Biochemist: The target is a deazaflavin-dependent nitroreductase family protein from Actinomycetes, and the binder is a nanobody, numbered sequentially along its chain.

Target: MPIPHFVTGFNKRYTNRALVHLAGRGPFVELEHVGRRTGAVYRVPLVALRHGERVTIALTYGPNVDWLKNLRAAGGGRMHLGTRLLQLGPPRRLPTADGLQRMPRVARPILPLTGTTDFIELDIRSEAPFAGW

Starting nanobody: QVQLVETGGGLVQAGGSLRLSCAASGNISSIKVFGWFRQAPGKQRELVAAILDETIINYADSVKGRFTISRDNTKGSVYLQMNSLKPEDTAVYYCAAEDRRRKNNKYDYWGRGTQVTVSS

Computed backbone of the complex, before any changes:
Amino acid sequence: MPIPHFVTGFNKRYTNRALVHLAGRGPFVELEHVGRRTGAVYRVPLVALRHGERVTIALTYGPNVDWLKNLRAAGGGRMHLGTRLLQLGPPRRLPTADGLQRMPRVARPILPLTGTTDFIELDIRSEAPFAGW
Amino acid sequence: QVQLVETGGGLVQAGGSLRLSCAASGNISSIKVFGWFRQAPGKQRELVAAILDETIINYADSVKGRFTISRDNTKGSVYLQMNSLKPEDTAVYYCAAEDRRRKNNKYDYWGRGTQVTVSS
């Protein structure tokens, strides 16, 4: 019995709308990145989790997205996570199993159902209290 | 209100070096990113380098390894050290800044530019 593809796309759309209301709390973060061609600053809401001096991001739209290319070109970016502003180094790819283990327990079965298999990790170079961008 | 003034342009032989300076004045605490852009005759303005902080720096591929952008937050200055200059680097160089308070994802403030000419 085949799994319907439209359920996966449906879930991604509703998940993004719910995440907007939770920005800055729990796993919901805002990533700031510098455009590799424009030089301008962009911000994108994401799900990310901190473990020690590292942050893990699930690539819910796959690995071929502009913000990831911008992070690689600039050698990092900044992240608003909880009450902190983090300075991040360049991204590294994680094996799918390692990425899933770093996610909250409730997200682990949901992410594969949405087709999310790609994860990255970034080192935290420094941090300060978040007082606005 | 931010004002940007470039200095340090001029004529230099290929292989030489120049250091461009950009003095920012006004409400400089509102600036989130500085950039250097250049425009050669008959060409579109292009990004040379952008600096958000000491470690988040983006360079155009054509200048990587030769140019270095830096900023001095205490003086409100931004610099572009240009080494190993080529005739292809000949352009008017502009300092620009993006205001953190604007939601337009573009550079809001621009200097008048400084001419850099690299002779062969």
């Amino acid at each position: 019995m085949p799994i319907p593809h439209f359920v996966t796309g449906f879930n991604k759309r509703y998940t993004n709308r719910a995440l907007v209301h939770l920005a800055g709390r729990g796993p919901f973060v805002e990533l700031e990145h510098v455009g590799r061609r424009t030089g301008a600053v962009y911000r994108v809401p994401l799900v990310a989790l901190r473990h020690g001096e590292r942050v893990t991001i699930a690539l819910t739209y796959g690995p071929n997205v502009d913000w990831l290319k911008n992070l690689r070109a600039a050698g990092g970016g900044r992240m608003h996570l909880g009450t902190r502003l983090l300075q991040l180094g360049p991204p590294r790819r994680l094996p799918t199993a390692d990425g899933l283990q770093r996610m909250p327990r409730v997200a682990r079965p949901i992410l594969p159902l949405t087709g999310t298999t790609d994860f990255i990790e970034l080192d935290i170079r420094s941090e300060a209290p978040f007082a606005g961008w | 209100q931010v004002q940007l003034v470039e200095t340090g342009g001029g004529l230099v032989q290929a292989g030489g070096s120049l250091r461009l300076s950009c003095a920012a004045s006004g409400n400089i605490s509102s600036i989130k990113v500085f950039g250097w852009f250049r425009q050669a005759p008959g060409k579109q303005r292009e990004l040379v380098a952008a600096i958000l902080d000491e470690t988040i720096i983006n360079y155009a591929d054509s200048v990587k390894g030769r140019f270095t952008i830096s900023r001095d937050n205490t003086k409100g200055s931004v610099y572009l050290q240009m080494n190993s200059l080529k005739p292809e680097d000949t352009a008017v160089y502009y300092c620009a800044a993006e205001d953190r308070r604007r939601k337009n994802n573009k550079y809001d403030y621009w200097g008048r530019g400084t001419q850099v000419t690299v002779s062969s």

How do they fit together?

Structural biologist: The structures and binding effects are all computed, so they may be mistaken. The nanobody covers the target's strand–loop–strand segment from V34 to R43. CDR3 hydrogen-bonds to the target backbone at G39, V41 and W133, while CDR2 lies against the target's V34, R36 and G76 to R78. CDR1 touches target V41, and framework residue L47 rests on target R37 and G39.

Biochemist: What does N105W do in CDR3?

Structural biologist: It brings a large predicted loss. N105 hydrogen-bonds to the backbone of target V41 and touches Y42. With tryptophan the complex cannot be placed reliably, perhaps because the indole is too bulky to lie along that strand.

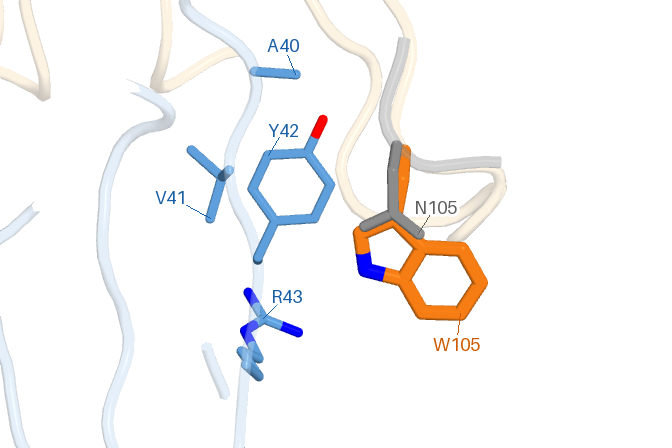
N105W laid onto the earlier design's pose, with the old side chain gray, the new one orange and target residues A40 to R43 blue. Each close-up shows one of several predicted models, with close polar atoms joined by dashes; a bond that most other predictions lack is treated as absent in the text.

Biochemist: And E98Y, in the same loop?

Structural biologist: That variant comes out far behind in the prediction. E98 rests against target A40 and hydrogen-bonds to the V41 backbone. Tyrosine gives no dependable pose, which suggests too little room for a ring.

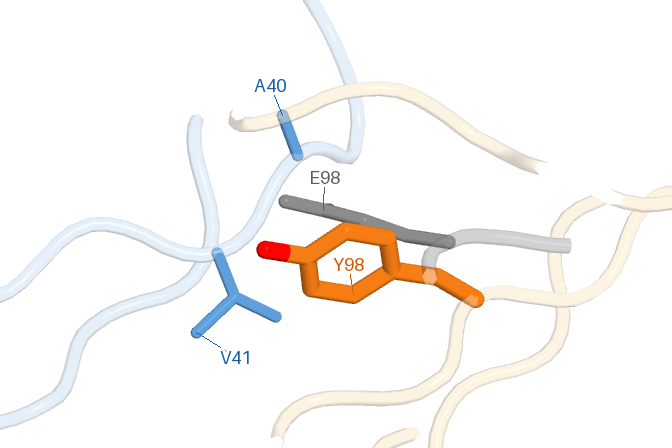
E98Y beside target A40 and V41.

Biochemist: How does L52E fare in CDR2?

Structural biologist: It is far inferior by the score, and its placement is uncertain. L52 lies against target V34 and R78. Glutamate could in principle pair with the arginine, but probably makes a poor cover for the nonpolar valine.

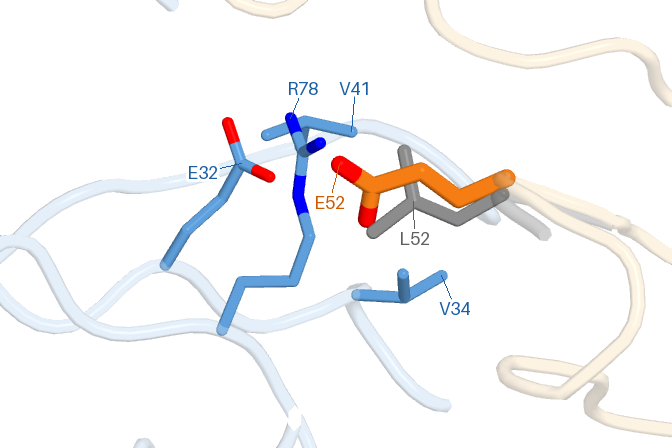
L52E laid onto the earlier pose, with target E32, V34, V41 and R78.

Biochemist: What about I57V, also in CDR2?

Structural biologist: There is a predicted loss. I57 only grazes the target's helical A73 and A74, yet removing one methyl group leaves the pose in doubt. Such light contact doesn't explain the result.

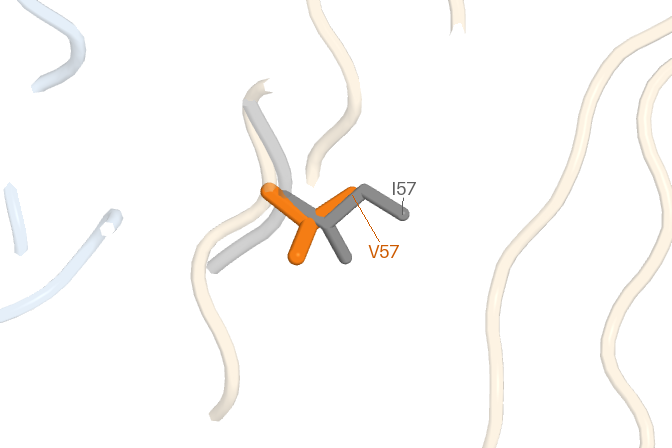
I57V, with no target residue close enough to be drawn.

Biochemist: And I57L?

Structural biologist: It falls far behind in the prediction, again without a trustworthy pose. Leucine matches isoleucine in size but branches differently. Since valine also fares poorly, isoleucine's particular shape may support the nanobody's own structure.

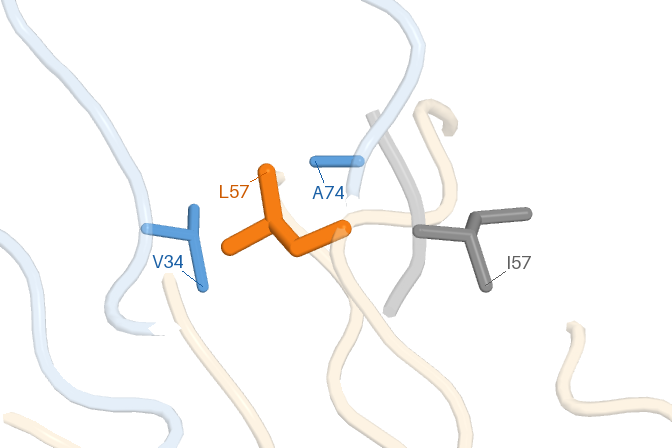
I57L laid onto the earlier pose, near target V34 and A74.

Biochemist: What happens with T55D, in the same loop?

Structural biologist: The predicted loss is large, and no clear binding arrangement emerges. T55 just brushes target A74, G75, Q87 and R125. Aspartate might look suited to that arginine, but a charge close to the binder's own D53 and E54 could upset the loop.

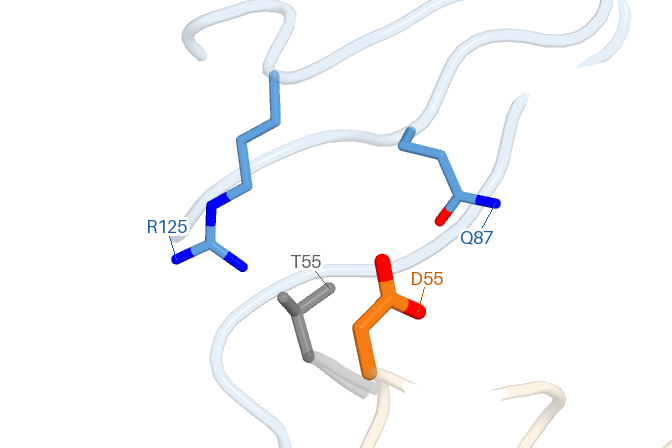
T55D laid onto the earlier pose, near target Q87 and R125.

Biochemist: How about N58Y, further along CDR2?

Structural biologist: By the score it is much inferior. N58 hydrogen-bonds to the backbone of target G35 and R36 and leans on R36. The tyrosine variant has no reliable pose; its ring is probably too big to sit so near the target's main chain.

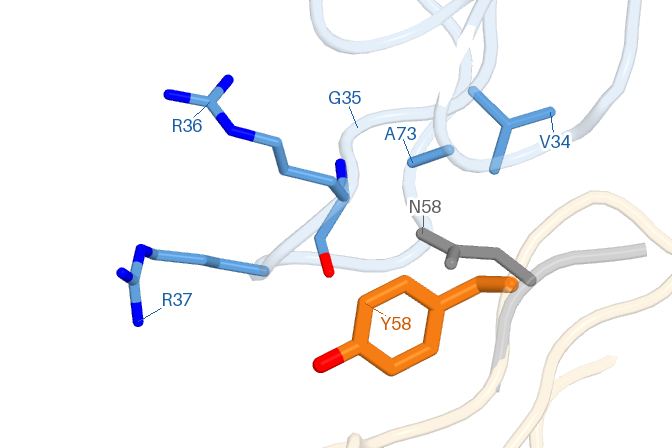
N58Y laid onto the earlier pose, with target V34 to R37 and A73.

Biochemist: Back in CDR3, what does E98I do?

Structural biologist: It gives a predicted gain and is carried forward in the best design so far. Isoleucine keeps the contact with target A40 but gives up the hydrogen bond to V41. Elsewhere, the binder's K32 forms a salt bridge with target E32, and its N58 gains hydrogen bonds to the backbone of target V34 and A74. Binder V33, N105 and Y107 lose contact with target V41, Y42 and A40, respectively. A compact, uncharged side chain may let the nanobody settle more favorably.

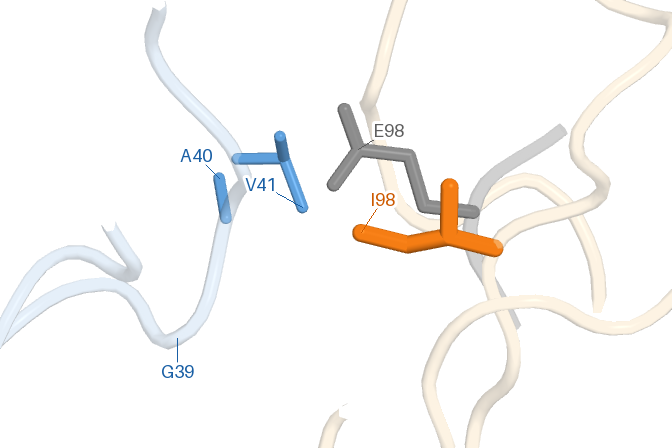
E98I beside target G39, A40 and V41.

Biochemist: And N58V on that background?

Structural biologist: It comes out ahead in the prediction, making E98I/N58V the best design so far. Asparagine's hydrogen bonds to the backbone of target V34, G35 and A74 disappear. Valine nestles against target V34, R36 and A74, and the binder's I56 now reaches V34 too. Close nonpolar packing seems worth more here than those bonds, provided the side chain stays small.

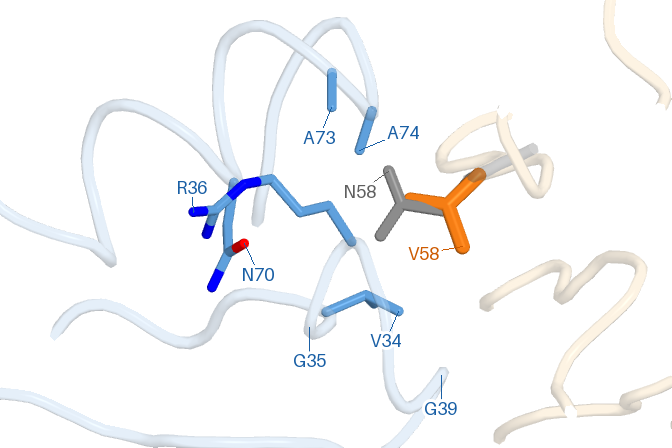
N58V among target V34, G35, R36, G39, N70, A73 and A74.

Biochemist: What does Y107W do in CDR3?

Structural biologist: It is inferior by the score. Y107 lies on target G39 and hydrogen-bonds to its backbone. Tryptophan still covers that glycine but bonds to the T38 backbone instead. The binder's T55 picks up target R125 and its K32 touches V41, while its D53 loses a salt bridge with target R78 and N105 loses packing against V41. The larger ring may shift the whole fit.

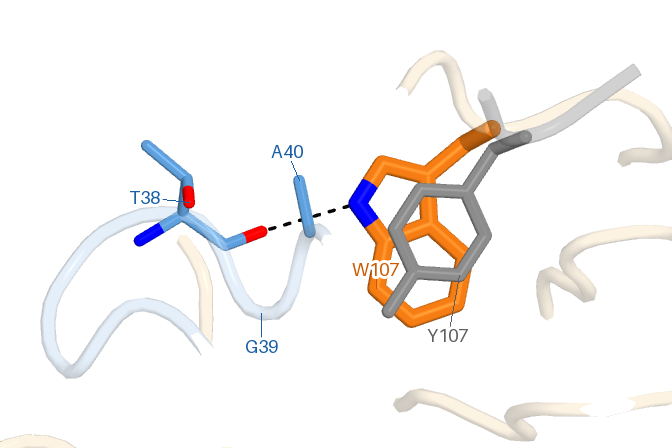
Y107W beside target T38, G39 and A40.

Biochemist: And Y107H?

Structural biologist: That is a large predicted loss, with the pose left unresolved. Histidine is shorter and may be unable both to cover target G39 and to reach its backbone, as tyrosine does.

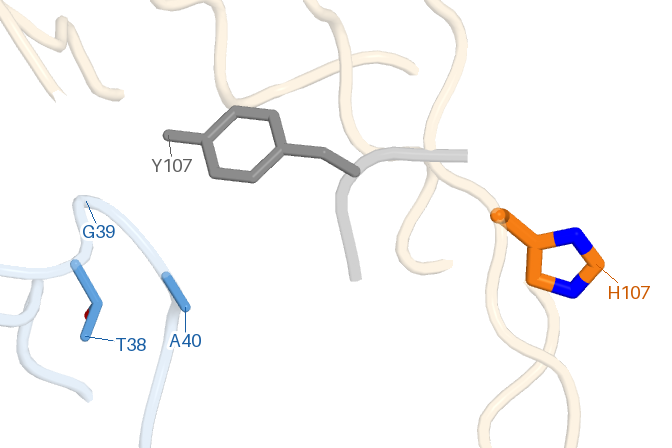
Y107H laid onto the earlier pose, with target T38, G39 and A40.

Biochemist: Returning to CDR2, how does I56E compare?

Structural biologist: It trails the best design so far by a wide margin in the prediction. I56 sits against target V34 and G77. Glutamate keeps the G77 contact and adds hydrogen bonds to the G77 and R78 backbone, but leaves V34. Those bonds probably cannot repay the lost nonpolar contact and the cost of partly burying a charge.

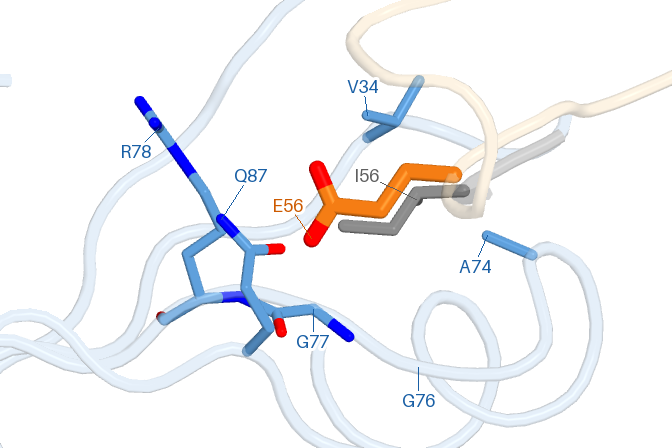
I56E with target V34, A74, G76 to R78 and Q87.

Biochemist: What about R100L in CDR3?

Structural biologist: The result is a predicted loss. R100 hydrogen-bonds to the backbone of target W133, though it sits near the like-charged target R78. Leucine removes that repulsion and touches target V41 and W133, while binder V33 regains V41. But the hydrogen bond goes, as does binder K32's salt bridge with target E32. These polar links may outweigh the added packing.

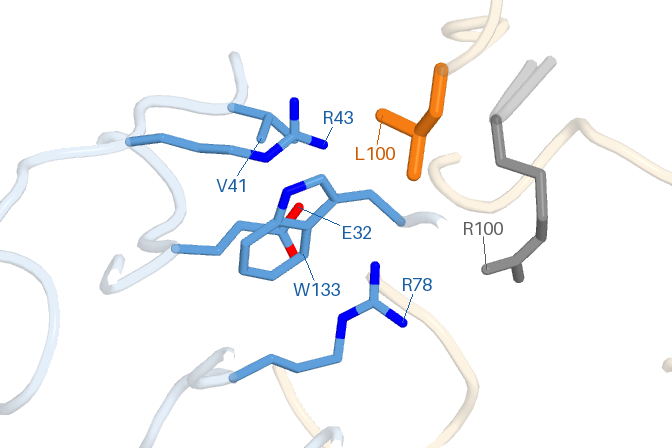
R100L with target E32, V41, R43, R78 and W133.

Biochemist: And T55L in CDR2?

Structural biologist: It is about level by the score, so threonine stays. Both side chains only skim target A74 and R125. With leucine tolerated, aspartate's trouble here looks more like charge than size.

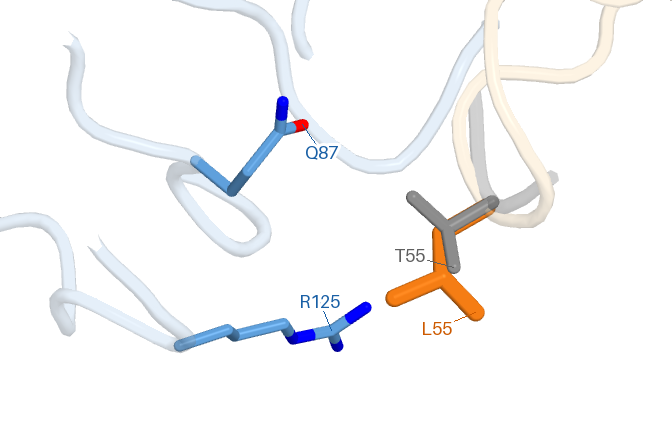
T55L near target Q87 and R125.

Biochemist: What does D53T do nearby?

Structural biologist: It yields a predicted gain, and E98I/N58V/D53T becomes the best design so far. D53 has a salt bridge with target R78 and a hydrogen bond to Q87, whereas threonine merely grazes Q87. Although binder I56 loses target V34, main-chain hydrogen bonds appear between binder I57 and target A74, and between binder N105 and target V41. Releasing the aspartate's contacts may let the backbones align better.

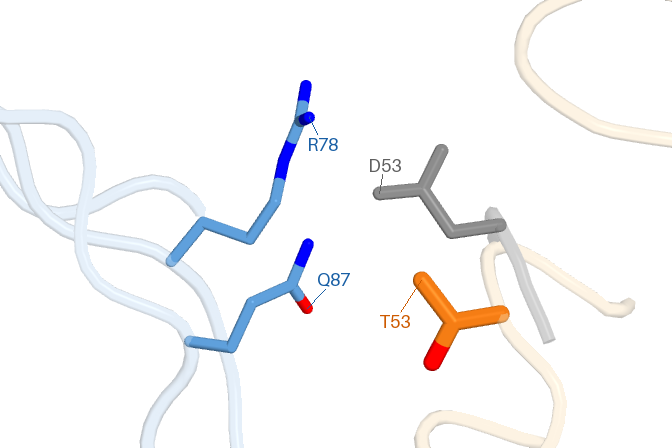
D53T near target R78 and Q87.

Biochemist: How does A50W fare, at the start of CDR2?

Structural biologist: It is far inferior by the score. A50 makes only faint contact with target V34 and G39, and tryptophan leaves no convincing pose. The gap there may be much too narrow for an indole.

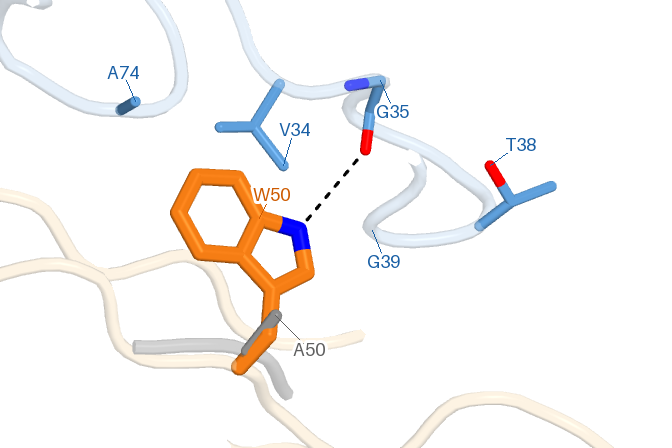
A50W laid onto the earlier pose, with target V34, G35, T38, G39 and A74.

Biochemist: And L52I?

Structural biologist: It comes out far behind in the prediction. Isoleucine keeps leucine's contact with target V34 but loses R78, and binder N105's main-chain bond to target V41 also goes. Taken with the glutamate result, this suggests that leucine's shape matters as well as its nonpolar character.

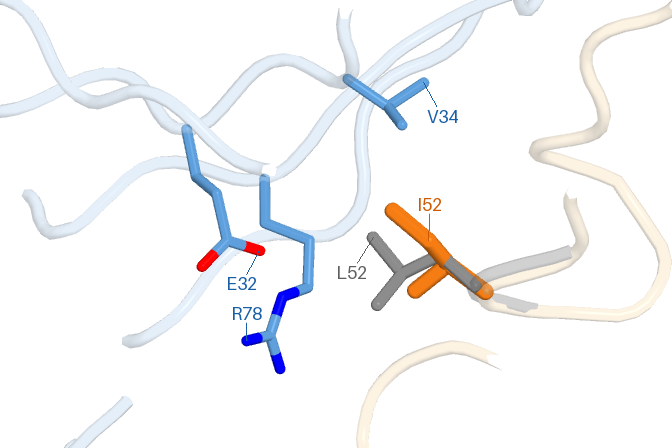
L52I with target E32, V34 and R78.

Biochemist: What about I98T in CDR3?

Structural biologist: The prediction is essentially unchanged, so isoleucine stays. Threonine loses the contact with target A40 and makes no lasting one of its own. Binder N104 takes over N105's main-chain bond and packing with target V41, and binder A50 touches target G39. Position 98 seems to need a compact, uncharged residue more than a strongly hydrophobic one.

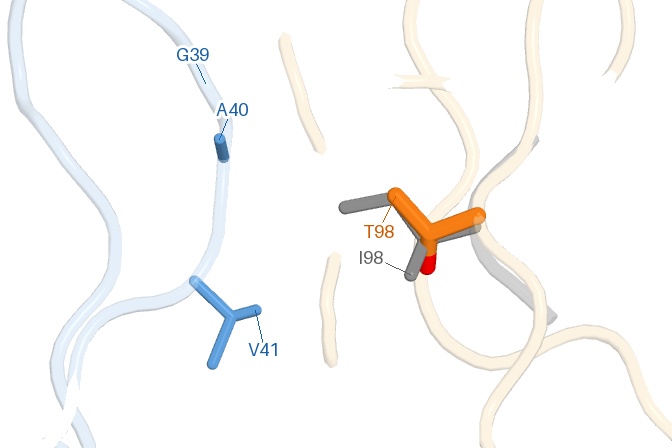
I98T beside target G39, A40 and V41.

Biochemist: Which design is best overall?

Structural biologist: The one carrying D53T/N58V/E98I. It is far ahead of the start in the prediction, and its interface is modelled with confidence.

Final nanobody: QVQLVETGGGLVQAGGSLRLSCAASGNISSIKVFGWFRQAPGKQRELVAAILTETIIVYADSVKGRFTISRDNTKGSVYLQMNSLKPEDTAVYYCAAIDRRRKNNKYDYWGRGTQVTVSS

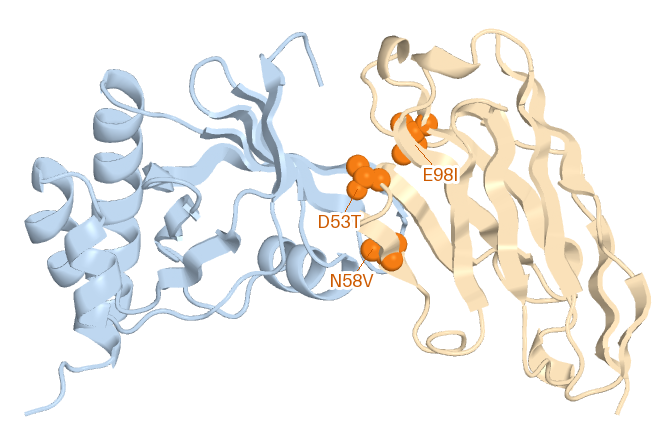
The whole final complex, with the target pale blue, the binder pale orange and the side chains that differ from the start as orange spheres.

Biochemist: So what does this target want from a binder?

Structural biologist: The predictions favor close-fitting nonpolar side chains in CDR2: leucine at 52 against target V34 and R78, isoleucine at 56 on G76 and G77, and valine at 58 against V34, R36 and A74. They also favor main-chain pairing, from binder I57 to target A74 and from CDR3 to target V41.

In CDR3 they prefer isoleucine or threonine at 98, arginine over leucine at 100, and tyrosine at 107 to cover and hydrogen-bond target G39. Binder K32's salt bridge with target E32 and L47's contact with the target's R37 to G39 loop complete the interface, though no substitution tests either directly.

They disfavor large aromatics at binder positions 50, 58, 98 and 105, and even conservative swaps at 52, 57 and 107. Acidic residues fare poorly at 52, 55 and 56, and neutral ones do better at 53 and 98, despite the target's nearby arginines. In these models, an extra salt bridge or hydrogen bond can be worth less than a snug fit.